The target is a DUF6908 domain-containing protein from Planctomycetaceae, possibly just one domain of it. The site is mostly strands and loops, with both acidic and hydrophobic side chains, and the binder is an antibody Fv. All structures and binding outcomes here come from a prediction model, with nothing measured experimentally.

Target sequence: MLSKLNKKAEKTFRVLLSDMKLHQSRIIDNSETFMKVHVEVIGKHHKSYVVSVAHYFIQEGDMCCDPDMTFMVNDTGVYPLTFQQAIPPIYQEAARIEDDGVKYAAKLQRDLTRFANDWMSNIQSQQF

Starting Fv: VH: QVQLVESGGGVVQPGRSLRLSCAASGFTSKVYFDHWVRQTPDRGLEWVAIINSNGRSKFYADSVKGRFTISRDNYKNTLYLQMNSLRAEDTAVYFCARLVFEGLDGSQRQYWGQGTLVTVSS VL: DIQMTQSPSTLSASVGDRVTITCRASQSVSSWLAWYQQKPGKAPKLLIYKADNLETGVPSRFSGSGSGTEFTLTISGLQPDDFVTYYCLQSGKGFTFGQGTKVEIK

Computed backbone of the complex, before any changes:
């Protein structure tokens, strides 16, 4: 069974997502000292959306992600799919949406969910 | 099957600009990191810059910050390095490289081009 | 930025020898260290990633170890094609290559 964000983390996530539509994006930057949060709705699959949430830091006017995660979002919850960062360069595909369902690596997907719960808590305190 | 090909090298004067290209073909993965790495006989290998597959994450070596810009055009499957305010110490063979991630097991592969020479000389 | 000190700069050995090459980082890079082989006139080739993981297609005579600030590449039973140059690369805090080790036939 896919792991989903806990209720507190989901609440924060849905505030980040707001009423965004497919292919829309926004930046939450309510702090001078903490990293910006970039949110983008990057896909749709039936009743589910795929949403990217990322932190970027600024290096000489350019952005560098730390991290960038994608999530499947629907009526039942928010489900981590992927994780990436540039330094060190890491990519983890814990779940993949396919025509006949979701393929996933259960342990990795639970680990990403634990991380994402903590990350949403940090975003809540840093940006709101 | 998969291939990276650099182009755009040449001889330029100090203070001038040059843009390198790296054409990618045969790749099927949608998630990867692209790098520029340069090499001289005296200094060996020096990492220059990284960009992720969607082009939104970039990071530069201190020696090139503010002068070089890494970018990509995903329609053309091409990676770029814009080099401004060139200096003699930027003379090197420039390689592009791609780190590709495949499968749910975290498998990775790394691919390199053959290099393009940039000479910065009066 | 992190300095990487690679030693030795040149290593003389014979076919069949066991050799080690060392890289030291000025700060901990955890296990984010890679080893590359480079033949003259060619691009570098990845041998080892994340300190001790063998890249696909690389012979098992190559192995890596270490974490934090000190790392080794071991070649057990040198072959004629192994008398080339080796580089380490840290990717834990930016990206820094070592200065290289040339392995020469004795």
């Amino acid at each position: 069974m896919l792991s989903k964000l806990n209720k507190k983390a989901e609440k924060t996530f849905r505030v980040l997502l707001s009423d965004m539509k497919l292919h829309q994006s926004r930046i939450i930057d309510n702090s001078e000292t903490f990293m910006k949060v970039h949110v983008e709705v990057i896909g749709k699959h039936h009743k589910s959306y795929v949403v990217s949430v990322a932190h970027y830091f600024i290096q000489e006017g350019d952005m560098c992600c730390d991290p960038d995660m994608t999530f499947m979002v629907n009526d039942t919850g928010v489900y981590p799919l992927t994780f990436q960062q540039a330094i060190p360069p890491i990519y983890q595909e814990a779940a993949r949406i396919e025509d006949d369902g979701v393929k996933y690596a259960a342990k990795l997907q639970r680990d990403l969910t634990r991380f994402a719960n903590d990350w949403m808590s940090n975003i809540q305190s840093q940006q709101f | 099957q998969v291939q990276l090909v650099e182009s755009g090298g040449g001889v330029v004067q100090p203070g001038r600009s040059l843009r390198l290209s790296c054409a990618a073909s045969g790749f099927t993965s949608k998630v990867y990191f692209d790098h520029w790495v340069r090499q001289t006989p005296d200094r060996g290998l020096e990492w220059v810059a990284i960009i992720n597959s969607n082009g939104r994450s970039k990071f530069y070596a201190d020696s090139v910050k503010g002068r070089f810009t890494i970018s990509r055009d995903n329609y053309k499957n091409t990676l770029y390095l814009q080099m401004n305010s060139l200096r003699a110490e930027d003379t090197a063979v420039y390689f592009c490289a791609r780190l590709v991630f495949e499968g749910l097991d975290g498998s990775q592969r790394q691919y390199w081009g053959q290099g393009t020479l940039v000479t910065v000389s009066s | 930025d992190i300095q990487m000190t690679q030693s030795p700069s040149t290593l003389s050995a014979s076919v069949g020898d066991r050799v080690t090459i060392t890289c030291r980082a000025s700060q901990s890079v955890s296990s984010w260290l890679a080893w590359y082989q480079q033949k003259p006139g060619k691009a570098p080739k990845l041998l080892i990633y994340k300190a001790d993981n063998l890249e696909t297609g690389v012979p098992s005579r190559f192995s890596g170890s270490g974490s934090g600030t000190e790392f080794t590449l071991t070649i057990s039973g040198l072959q004629p094609d192994d008398f080339v140059t080796y580089y380490c690369l840290q990717s834990g805090k930016g990206f820094t290559f070592g200065q290289g080790t040339k392995v020469e036939i004795k």

Numbering runs sequentially along each chain. Binder residues are marked VH or VL, and unmarked residues belong to the target.

Round 1 pairs VH F59W in CDR-H2 with VH F101I in CDR-H3, and predicted binding is far weaker. Originally, VH F59 rests against F57, Q59, C64 and I87, and VH F101 against Y91. The mutant cannot be placed reliably, so its contacts offer no explanation. The starting Fv remains the current lead.

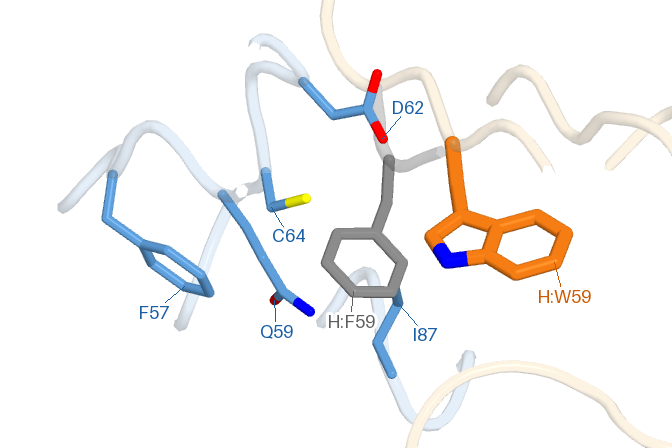
VH F59W near F57, C64 and I87, with the old side chain gray, the new one orange and target residues blue. Only one of the repeated predictions is pictured each time, with dashes for its possible hydrogen bonds; a bond that most other predictions lack is treated as absent in the text.

Round 2 tries VH L99Q in CDR-H3, and the modelled interface improves. The leucine only grazes P89, whereas glutamine packs against it, perhaps because its unbranched chain reaches the proline ring more easily. This becomes the current lead.

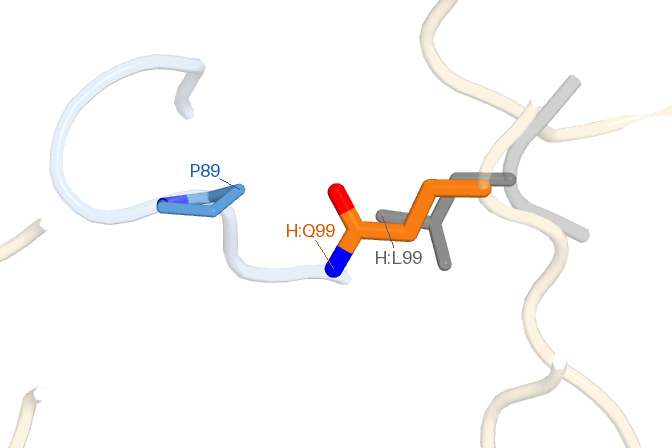
VH L99Q beside P89.

In round 3, VH Q108M in CDR-H3 gives a poorer predicted binder. Neither side chain stays in touch with the target, and VH R56 actually gains a hydrogen bond to H38, so the contacts leave this loss unexplained. The glutamine stays.

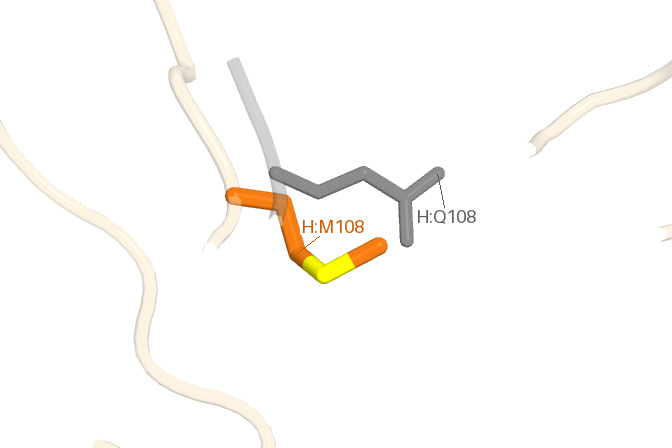
VH Q108M, with no target residue close enough to draw.

With VH F33M in CDR-H1, round 4 sharply reduces predicted binding. The phenylalanine lies against Q85, A86 and P89, while methionine merely brushes Q84, Q85 and I90. A flexible chain seems a poor substitute for a flat ring here. The hydrogen bond from VH S57 to D66 and the salt bridge from VH K58 to D62 also vanish, and the mutation is dropped.

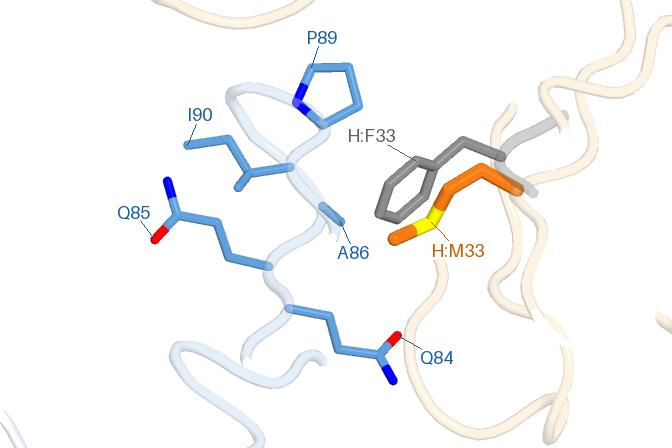
VH F33M among Q85, A86, P89 and I90.

Round 5 combines VH Q99S and VH F101I, and the modelled interface deteriorates badly. Serine loses the glutamine's contact with P89, and isoleucine keeps Y91 but gives up I90. Both smaller side chains probably leave this hydrophobic stretch less covered, though their shares of the loss cannot be separated. Neither is kept.

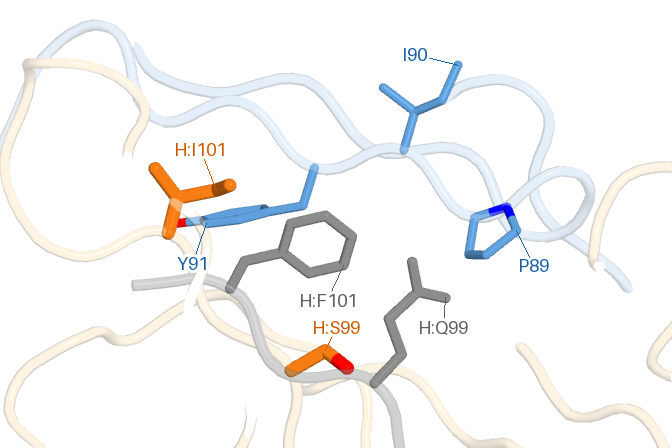
VH Q99S and VH F101I near P89, I90 and Y91.

Round 6 brings VH R56P in CDR-H2 and VL F95W in CDR-L3, for a much poorer predicted binder. In the current lead, VH R56 forms a salt bridge with E40 and a backbone hydrogen bond with C65, while VL F95 sits on I87 and P89. Proline has neither a charge nor a backbone NH, and tryptophan needs extra room. These are only possible causes, since no trustworthy pose emerges. Both are discarded.

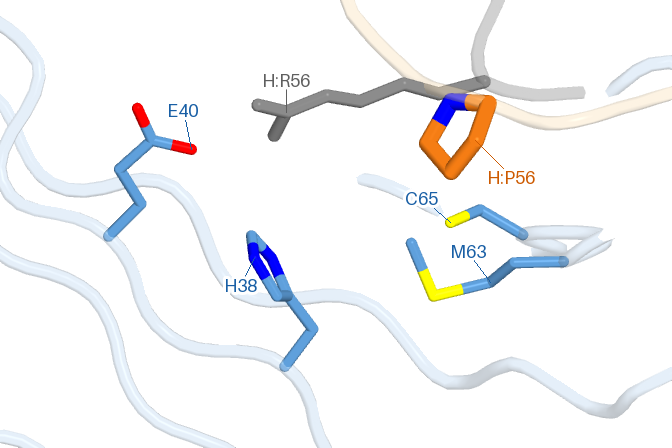
VH R56P near H38, E40, M63 and C65.

In round 7, VH N52E in CDR-H2 and VH L104Q in CDR-H3 leave predicted binding far weaker. Glutamate preserves the asparagine's hydrogen bond to Q84 but puts a negative charge near D68, which likely repels it. Glutamine trades the leucine's packing on E93 and K103 for A105. Either could matter, and the current lead stands.

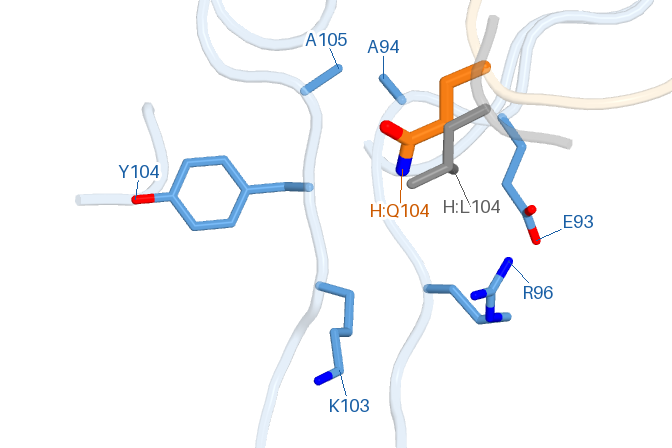
VH L104Q near E93, K103 and A105.

Round 8 introduces VH L104F and VH G106H in CDR-H3, and predicted binding is stronger. Phenylalanine extends the leucine's footprint to cover E93 through R96 and K103 through A105, plausibly because even charged residues offer carbon stems for a ring to lie on. Where glycine made no lasting contact, histidine hydrogen-bonds to the Y91 backbone and packs against Q92 and L108. The pair shares the credit and joins the current lead.

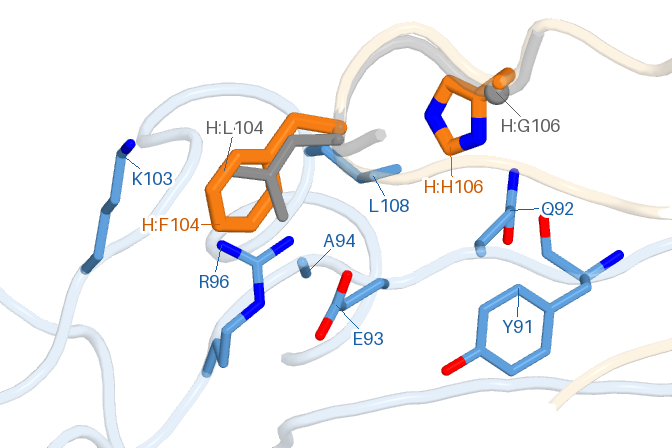
VH L104F and VH G106H near Y91, Q92, E93, R96, K103 and L108.

Round 9 tests VH S57K with VH F59I, both in CDR-H2, and predicted binding falls steeply. Lysine lies against Y56 and D66 without the serine's hydrogen bond to D66, so an opposite charge does not guarantee a salt bridge. Isoleucine holds I87 but loses the ring's contacts with F57, D66 and A86. The pose shifts and the backbone bond between VH R56 and C65 breaks. The pair is set aside.

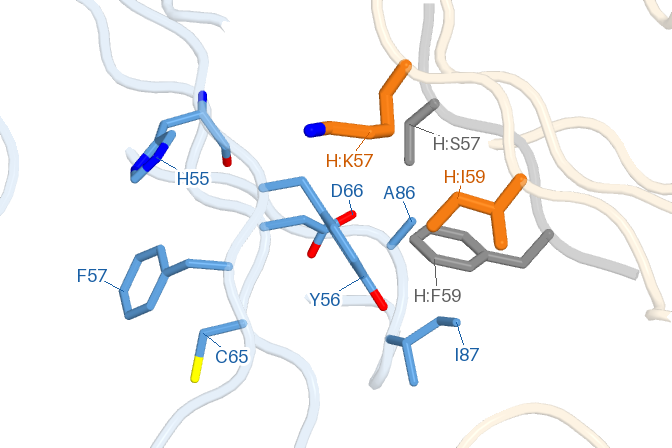
VH S57K and VH F59I near Y56, F57, D66, A86 and I87.

In round 10, VH V31A in CDR-H1 and VH Q110E in CDR-H3 make a better predicted binder. Alanine touches Y91 as valine did, and VH position 110 stays clear of the target. Elsewhere, VH F33 picks up I90 and VH F59 picks up C64, hinting at a subtle reseating that cannot be assigned to either mutation. Both carry forward.

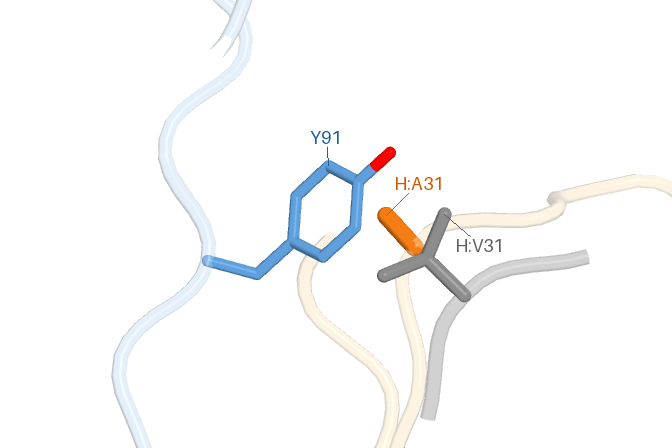
VH V31A beside Y91.

Round 11 takes VH F59W alone, and predicted binding is reduced. Phenylalanine spans D62, C64, A86 and I87, but tryptophan retains only I87. Since the smaller isoleucine lost similar contacts, shape seems to matter more than bulk. The phenylalanine stays.

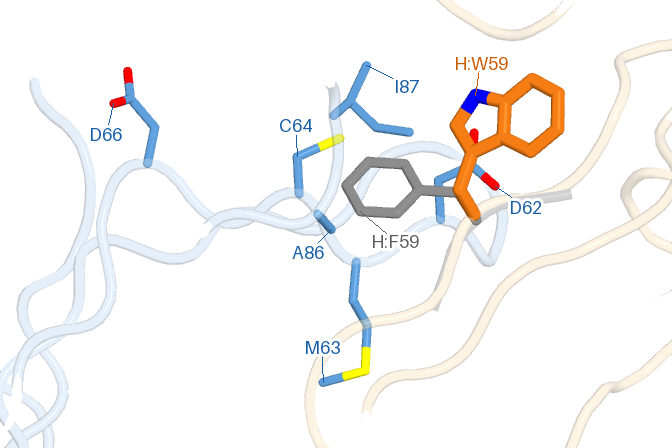
VH F59W near D62, C64, A86 and I87.

With VL F95H in round 12, the modelled interface deteriorates. Firm packing on I87 and P89 gives way to glancing contact with them and A86. The smaller, more polar ring probably suits this hydrophobic loop less well, and it is not adopted.

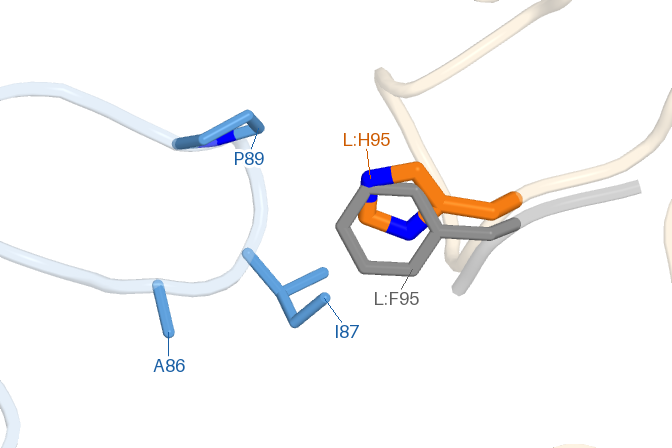
VL F95H near A86, I87 and P89.

Round 13 makes VH F33W, and predicted binding is much weaker. Tryptophan keeps Q85, A86 and P89, reaches C65, and hydrogen-bonds to the backbone of Q85 and I90. However, VH F59 loses A86 and VL S91 loses P89, so the larger ring may gain its contacts by displacing its neighbours. The current lead is unchanged.

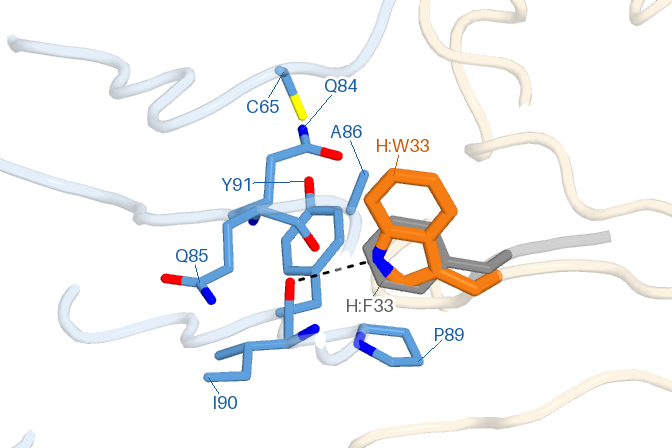
VH F33W near C65, Q85, A86, P89 and I90.

Round 14 pairs VH S57Y with VL S91H in CDR-L3, and the result is a far poorer predicted binder. Tyrosine packs along M63 to C65 and hydrogen-bonds to D68, but forfeits the serine's bonds to D66 and the C65 backbone. Histidine touches P89 as its serine did, while VH F59 loses A86. Crowding by either larger residue is plausible, and neither is retained.

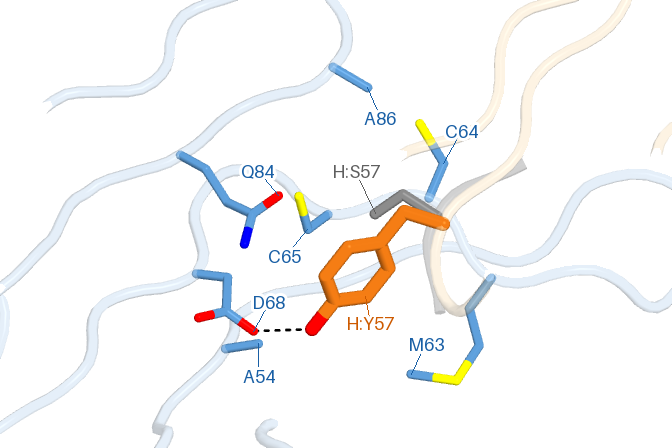
VH S57Y near M63, C64, C65 and D68.

The best design is the round 10 lead, carrying VH V31A, L99Q, L104F, G106H and Q110E. Its predicted binding is far stronger than the starting Fv's, and its interface is modelled with confidence.

Final Fv: VH: QVQLVESGGGVVQPGRSLRLSCAASGFTSKAYFDHWVRQTPDRGLEWVAIINSNGRSKFYADSVKGRFTISRDNYKNTLYLQMNSLRAEDTAVYFCARQVFEGFDHSQREYWGQGTLVTVSS VL: DIQMTQSPSTLSASVGDRVTITCRASQSVSSWLAWYQQKPGKAPKLLIYKADNLETGVPSRFSGSGSGTEFTLTISGLQPDDFVTYYCLQSGKGFTFGQGTKVEIK

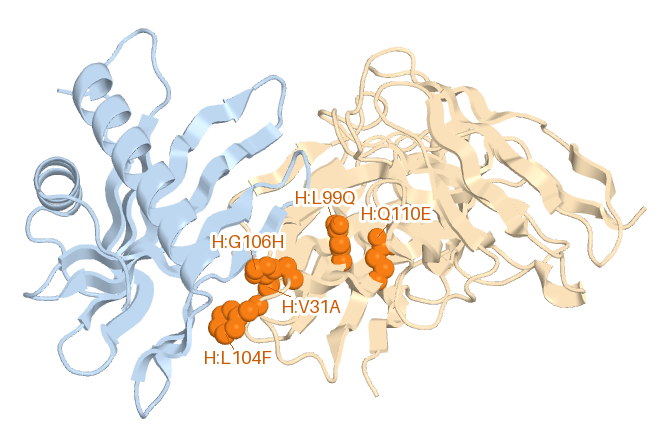
The final complex, with the target pale blue, the binder pale orange and side chains that differ from the start as orange spheres.

For the stretch from Q85 to Y91, the predictions favor closely fitted rings: phenylalanine at VH 33, VH 59 and VL 95, supported by VH Q99 on P89. Phenylalanine at VH 101 also looks worth keeping, though it is never changed alone. Around Q92 to R96 and K103 to A105, they favor more coverage, supplied jointly by VH F104 and VH H106.

The acidic patch appears to suit the polar set in CDR-H2, with VH R56 pairing with E40 and D68, a small VH S57 bonding to C65 and D66, and a neutral VH N52 bonding to Q84. On this evidence, avoid tryptophan at VH 33 and VH 59, and be wary of negative charge near D68, bulk at VH 57 and new contacts that cost a neighbour its own.